# Nanobody variants against a dinitrogenase iron-molybdenum cofactor biosynthesis domain

The target was a dinitrogenase iron-molybdenum cofactor biosynthesis domain-containing protein from Arcobacteraceae.

Target sequence: MNILIPVDCNSRHEAIISAIEEANYWAYIDLDEGRIVNCDFFKDRKEANCWIDYIIVINETDYIVDFKQKEIAVLSANEEKSIDEIVESFLLEKLKPLKC

Starting nanobody, numbered sequentially along the chain: ELQLVESGGGLVQAGGSLTVSCAASGFTLKWMKMHWSRQAPGKERELVATIFFVGVTHYADTVKGRFTISRDNAKNTLYLQMNSLKPEDTAMYYCARIDSKNPDNMYWGQGTQVTVSG

The two are predicted to dock like this:
């Protein structure tokens, strides 16, 4: 499964989730059976021209996604900041789903 | 290695109900975004329902409120509960997964026929 996260930098272990409007990069996380198998970074959200299953955000009310793919679920992080914290909470189903 | 086997199709009267099942093998269904699609004779394949790992579900407008996608992780099986069936629901029903590393390669079974009379 593929997860997209707006972040402040392009380092898996140092990146912190940011608001979409403040993102310096977009982290593209490839999860396979509960493990991170790849983590890529893009400066522009539209450059992530790959399959996206999930987008993780911190702003529950201001989120807009404009991708050709319609089967994307949007989740909210609350206290999680790092990529690894977000992925852990995602796998434990602790992230709050937002509207379709 | 990877297999999806649909079952539970049949003939049902309009207004009736039917549950179709999809047994998955060679992978753990829990971790996957799974789909039900259908194809009527002479028509394009239509996405019907989607279930995400986190339990979020999406439905085509034509089936909203009548169909329910679900899974049993212990049985590694996907379900589609179809209620208030209409003749327009007559189709071959397929379960599918999208290969996230190769999004053009969908894995799906051979299908199960659902026929709604009346």
């Amino acid at each position: 499964m593929n997860i997209l996260i707006p972040v402040d930098c392009n380092s898996r272990h140092e990146a912190i989730i940011s608001a979409i409007e403040e993102a310096n990069y977009w982290a593209y996380i490839d999860l396979d059976e509960g493990r991170i198998v790849n983590c890529d970074f893009f400066k522009d959200r539209k450059e992530a021209n790959c399959w996206i299953d999930y987008i993780i955000v911190i702003n529950e009310t201001d989120y807009i996604v404009d991708f050709k793919q319609k089967e994307i679920a949007v989740l909210s992080a609350n206290e999680e900041k790092s990529i690894d914290e977000i992925v852990e909470s995602f796998l434990l189903e602790k992230l709050k789903p937002l509207k379709c | 290695e990877l297999q999806l086997v649909e079952s539970g199709g049949g003939l049902v009267q309009a207004g009736g109900s039917l549950t179709v099942s999809c047994a998955a093998s060679g992978f753990t269904l829990k971790w996957m975004k799974m789909h039900w699609s259908r194809q009527a004779p002479g028509k394009e394949r239509e996405l019907v329902a989607t279930i995400f790992f986190v339990g979020v579900t999406h439905y085509a407008d034509t089936v909203k409120g009548r169909f329910t996608i679900s899974r049993d992780n212990a049985k590694n099986t996907l379900y589609l509960q179809m209620n208030s069936l209409k003749p327009e629901d007559t189709a071959m029903y397929y379960c599918a997964r999208i290969d996230s590393k190769n999004p053009d390669n969908m894995y799906w079974g051979q299908g199960t026929q659902v026929t709604v009379s009346g």

All structures and binding outcomes described here were computed rather than measured.

(1) The first mutant carried M32->Y in CDR1. M32 had no assignable contacts, since the starting nanobody could not be placed confidently on the target. The mutant ranked higher and became the reference, the design on which further mutations were made and judged. Y32 hydrogen-bonded to target E33, suggesting that its hydroxyl supplied an anchor that methionine could not.

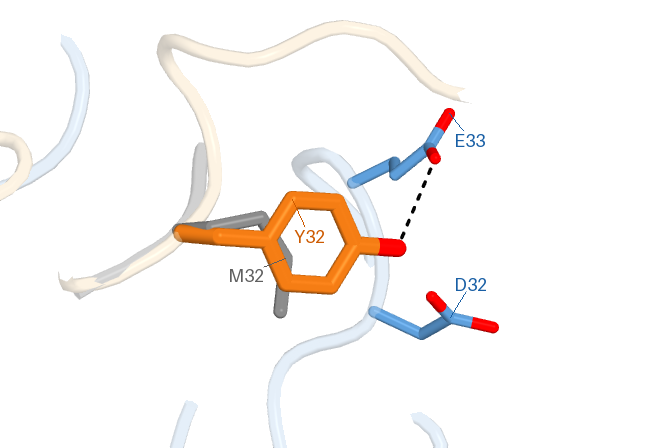
M32->Y beside target D32 and E33, with the old side chain gray, the new one orange and target residues blue. Dashes in these pictures mark polar contacts in a single prediction; the description keeps to bonds found in a majority of the models.

(2) F53->V altered a CDR2 residue that packed against target M1, F90 and L91 and made a backbone hydrogen bond to target Y54. Predicted affinity decreased sharply, and no reliable binding mode remained. Valine was probably too short to fill this hydrophobic patch.

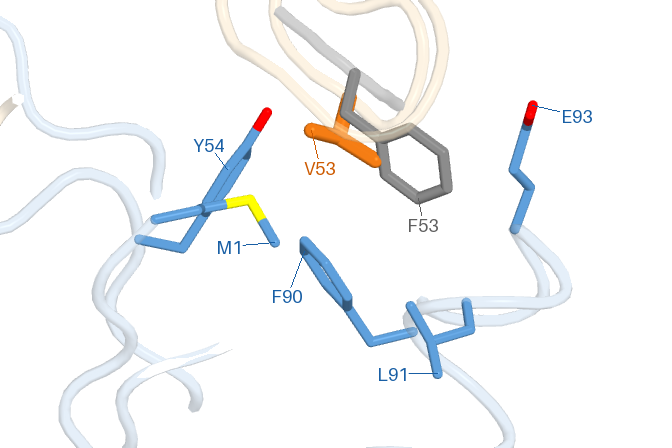
F53->V with target M1, Y54, F90 and L91.

(3) Y32->I + T50->S replaced the hydrogen-bond partners of target E33 and E71, respectively; T50 also lay against E71. The mutant scored far below the reference and could not be placed with confidence. Loss of the tyrosine hydroxyl was a plausible cause, although neither mutation was tested alone.

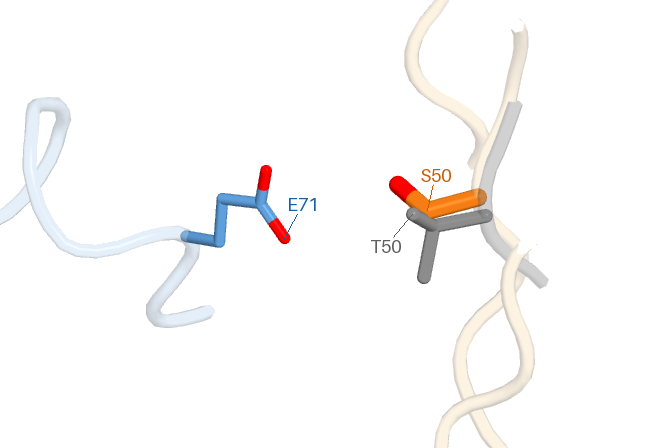
T50->S beside target E71.

(4) H58->P + I98->R changed a CDR2 histidine hydrogen-bonded to target E71 and a CDR3 isoleucine resting on target W51. The result was a large predicted gain, and both mutations were carried forward. R98 kept the W51 contact and added a salt bridge to E71. P58 made no persistent contact, and E71 lost its packing with binder L47 and its hydrogen bond with binder T50. Arginine, with a long stem and a charged tip, likely suited the neighboring aromatic and acidic residues, but its contribution was not separated from that of proline.

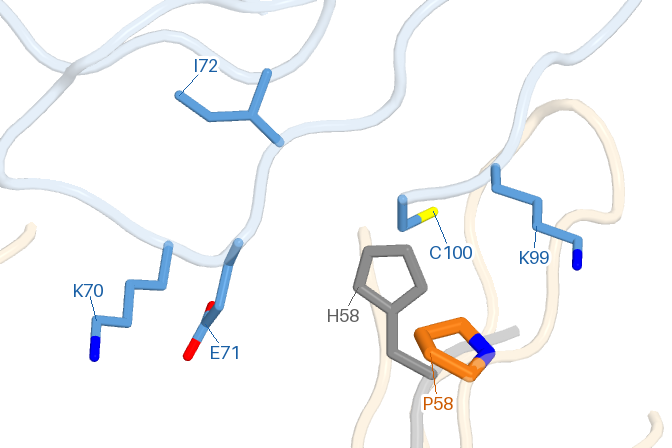
H58->P near target K70, E71, I72, K99 and C100.

(5) In W31->H + P103->L, the original tryptophan contacted target E33, G34 and L91, and the CDR3 proline contacted target W51. This mutant ranked far lower, with no dependable model of the complex. Either the smaller ring or the loss of proline's constraint on the loop could have been responsible.

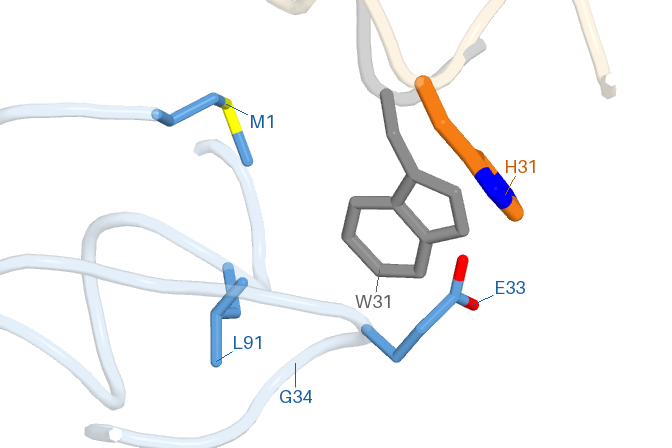
W31->H with target M1, E33, G34 and L91.

(6) V54->A + R98->K shortened a CDR2 valine lying against target Y54, L75 and F90 and exchanged the arginine that engaged target W51 and E71. A large predicted loss followed, and the binding mode became uncertain. The positive charge was preserved, which pointed to lost hydrophobic bulk, a need for arginine's shape, or both.

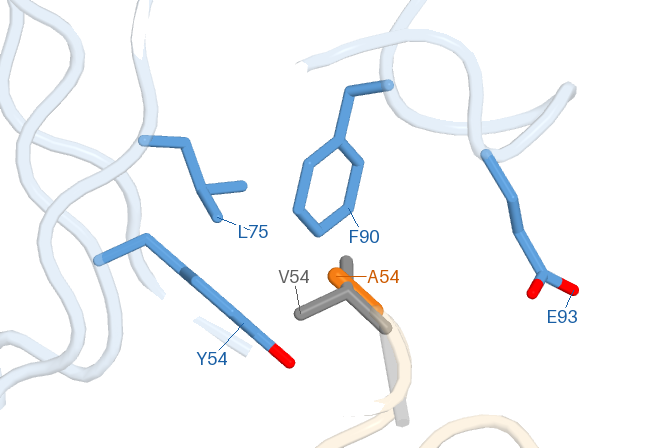
V54->A with target Y54, L75, F90 and E93.

(7) K33->V + V54->K exchanged residue types between two binder sites. K33 in CDR1 formed a salt bridge with target D53, packed against target E71 and hydrogen-bonded to its backbone, while V54 met target Y54, L75 and F90. The mutant scored far below the reference and had no credible placement. It probably mismatched both sites, removing a charge from an acidic region and adding one to a hydrophobic patch.

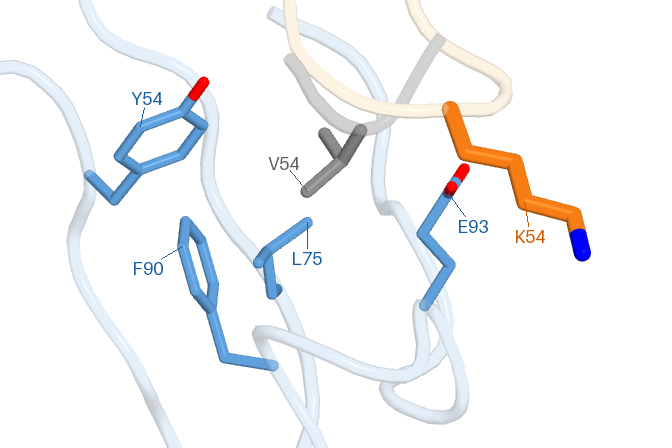
V54->K superimposed on the reference pose, with target Y54, L75, F90 and E93.

(8) V56->Y enlarged a CDR2 residue that touched target P97 and C100. Predicted affinity decreased markedly. The tyrosine only grazed target A73, and binder K33 and F52 no longer packed against target E71. The ring apparently did not fit the valine's site and disturbed its neighbors.

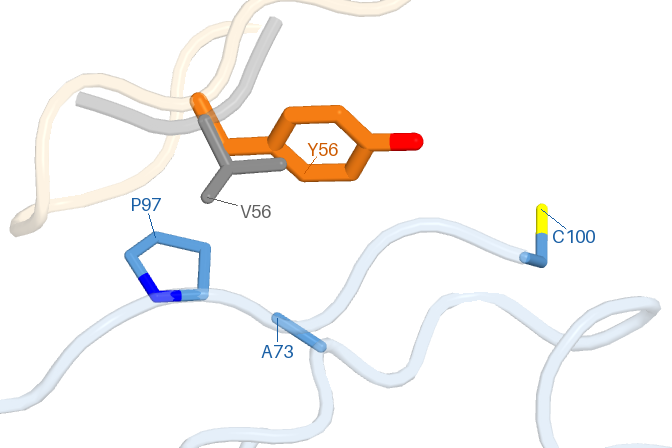
V56->Y with target A73, P97 and C100.

(9) W31->T + K33->Y replaced the tryptophan on target E33, G34 and L91 and the lysine at target D53 and E71. The pair was expected to hurt binding severely, and no trustworthy complex emerged. Losing a broad packing surface together with a salt bridge was a likely explanation.

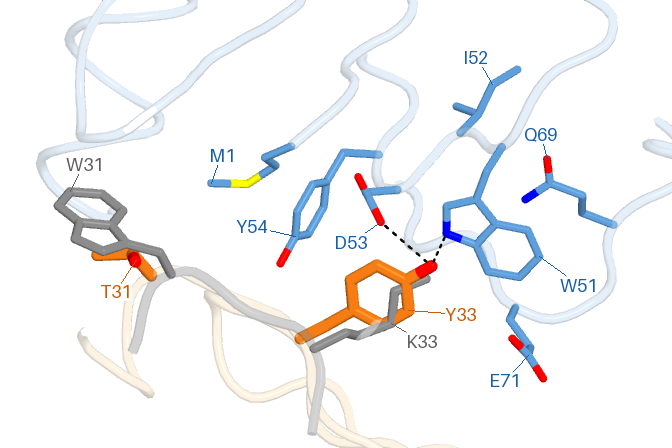
W31->T + K33->Y with target residues including M1, D53 and E71.

(10) W31->L changed only the residue covering target E33, G34 and L91. The mutant ranked lower. L31 retained just the E33 contact, and packing was lost between binder K33 and target E71 and between binder F53 and target M1. New hydrogen bonds from binder T28 to target E33 and a salt bridge from binder K30 to target E93 seemingly did not compensate.

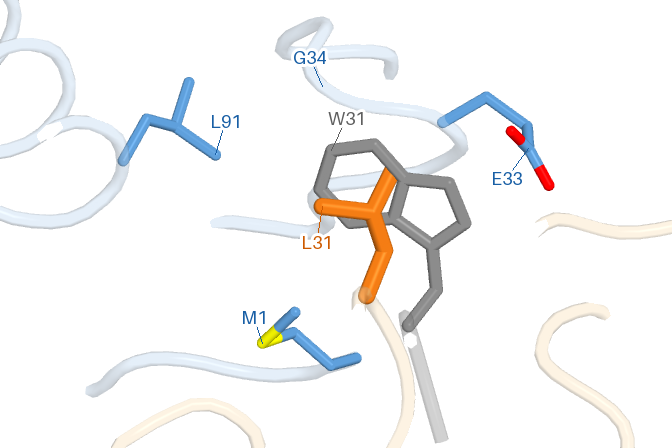
W31->L beside target M1, E33, G34 and L91.

(11) W31->F + V56->I conservatively replaced the same tryptophan and the valine on target P97 and C100. The outcome was a predicted loss. F31 reached target E33 and G34 but not L91, and I56 kept only P97. Binder T28 and Y32 gained hydrogen bonds to target E33 and D32, respectively, but the reduced packing may have mattered more.

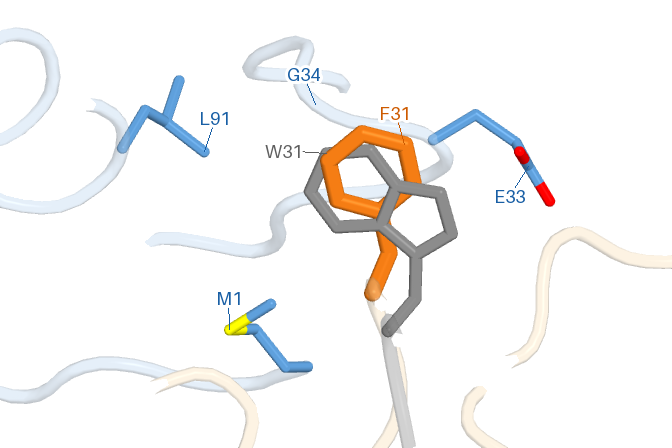
W31->F with target M1, E33, G34 and L91.

(12) K33->R + F52->Y altered the salt-bridge partner of target D53 and a CDR2 phenylalanine set against target Y54, E71, I72 and A73. The mutant ranked far lower, and its orientation on the target was unresolved. Since charge and aromaticity were retained, at least one site probably had little room for a larger side chain.

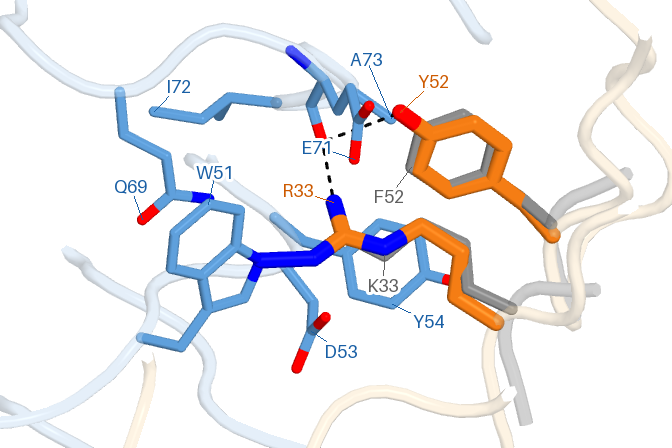
K33->R + F52->Y with target D53, Y54, E71, I72 and A73.

(13) W31->Y + V56->I again changed the residues contacting target E33, G34 and L91 and target P97 and C100. It scored below the reference. Y31 kept the tryptophan's partners, and the added hydrogen bonds of mutant 11 reappeared, but I56 touched only P97 and binder K33 stopped packing against target E71. Either the smaller ring or the bulkier isoleucine may have impaired the fit.

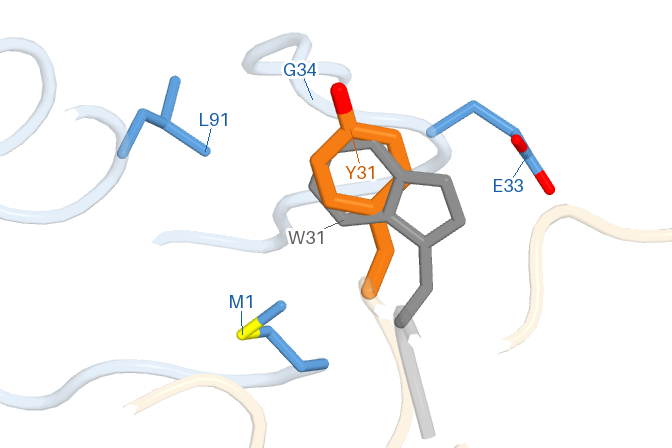
W31->Y near target M1, E33, G34 and L91.

(14) S100->T + M106->F involved two CDR3 residues without lasting target contacts. Predicted affinity increased, and this mutant became the reference. Neither new residue engaged the target consistently, so the contacts did not explain the gain; an effect on loop conformation was one possibility.

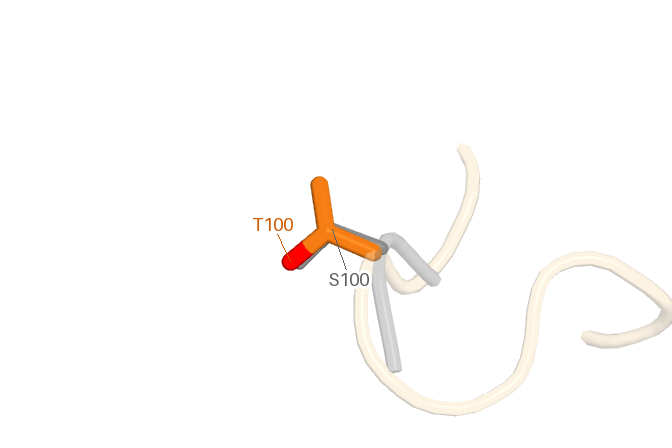
S100->T, with no target residue near enough to be shown.

(15) F52->D + R98->Y replaced the ring against target Y54, E71, I72 and A73 and the arginine at target W51 and E71. The predicted loss was large, leaving no reliable binding mode. Aspartate likely brought an unfavorable negative charge toward E71, while tyrosine could not maintain the salt bridge.

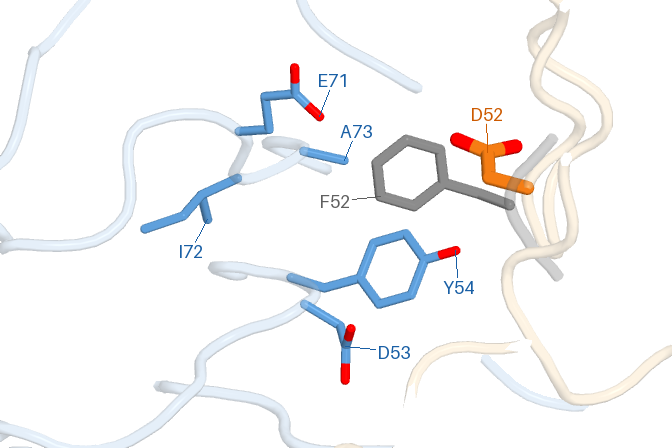
F52->D with target D53, Y54, E71, I72 and A73.

(16) Y32->K + P58->F changed the tyrosine hydrogen-bonded to target E33 and a proline with no stable contact. The mutant scored far below the reference. K32 merely brushed target D32, F58 scarcely reached target E71 and I72, and binder K33 lost its packing against target D53. A positive charge apparently could not replace the tyrosine's hydrogen bond, though removing proline may also have contributed.

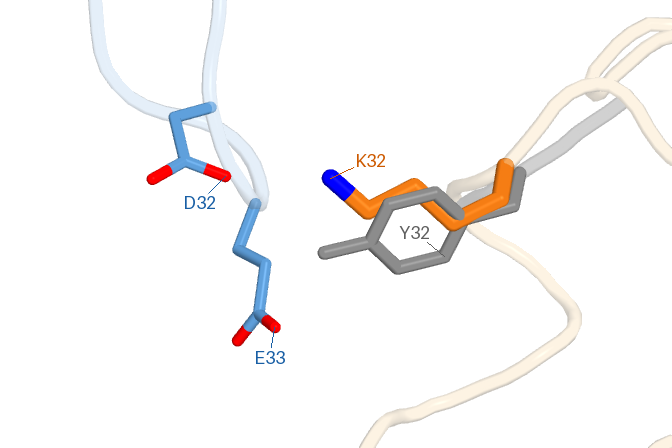
Y32->K beside target D32 and E33.

(17) In H35->F + F52->L, the histidine had marginal contact with target E71, whereas the phenylalanine lay against target Y54, E71, I72 and A73. Predicted affinity decreased steeply, and the complex could not be modelled confidently. Leucine may have covered this surface poorly, or F35 may have crowded nearby binder residues.

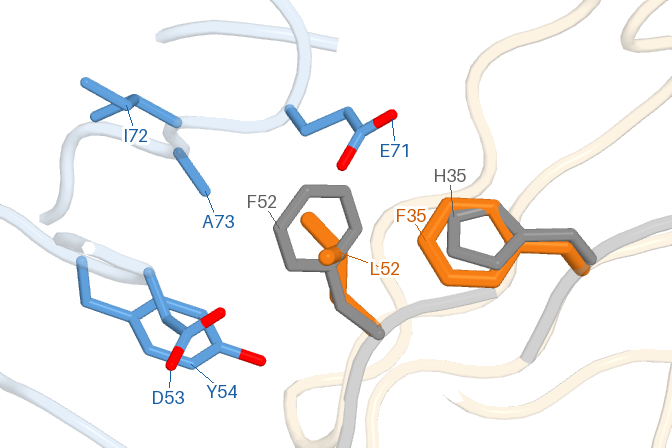
H35->F + F52->L with target D53, Y54, E71, I72 and A73.

(18) Y32->N + V54->W replaced the hydrogen-bond partner of target E33 and the valine on target Y54, L75 and F90. The mutant ranked far lower. N32 hardly reached E33, while W54 kept L75 and F90, left target Y54 and extended to target E93, K94 and L95. Binder T28, K33 and T100 gained interactions with target E33, E71 and W51, respectively, but binder V56 lost target P97. The added contacts probably did not make up for those displaced.

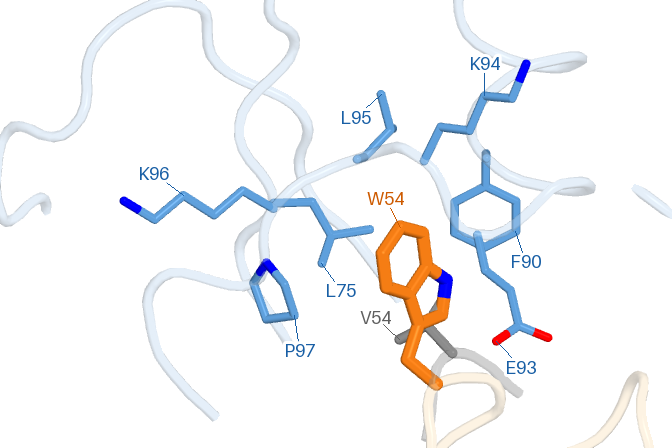
V54->W with target L75, F90 and E93 through P97.

The best design overall was mutant 14, which carried M32->Y + H58->P + I98->R + S100->T + M106->F. It ranked far above the start and had a confidently predicted interface.

Final sequence: ELQLVESGGGLVQAGGSLTVSCAASGFTLKWYKMHWSRQAPGKERELVATIFFVGVTPYADTVKGRFTISRDNAKNTLYLQMNSLKPEDTAMYYCARRDTKNPDNFYWGQGTQVTVSG

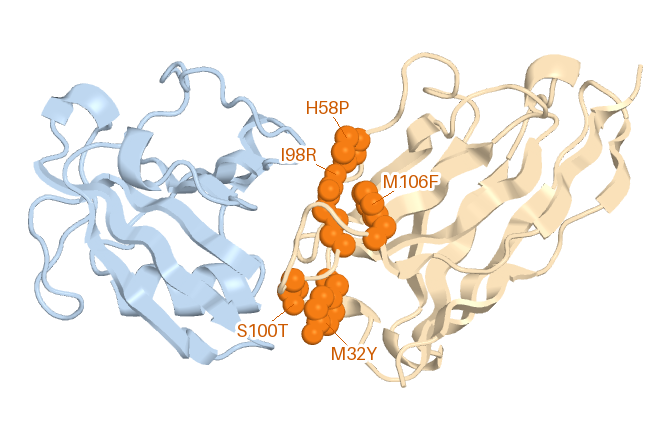
The final complex, with the target pale blue, the binder pale orange and side chains differing from the start as orange spheres.

The predictions favored a binder with a closely fitted hydrophobic CDR2: F52 against target Y54 and E71 through A73, F53 on target M1, F90 and L91, and compact valines at 54 and 56, facing target L75 and P97, respectively. In CDR1 they favored tryptophan at 31 over target E33, G34 and L91, and tyrosine at 32 to hydrogen-bond with E33. The acidic target residues D53 and E71 were matched by binder K33 and R98, with R98 and P103 also covering target W51.

Single mutations argued against shrinking binder W31 or F53 and against a bulky ring at 56. Paired mutations suggested, less directly, avoiding charges at 52 or 54 and replacements of Y32, K33, F52 or R98. Additional contacts were not expected to help when they came at the expense of this central packing.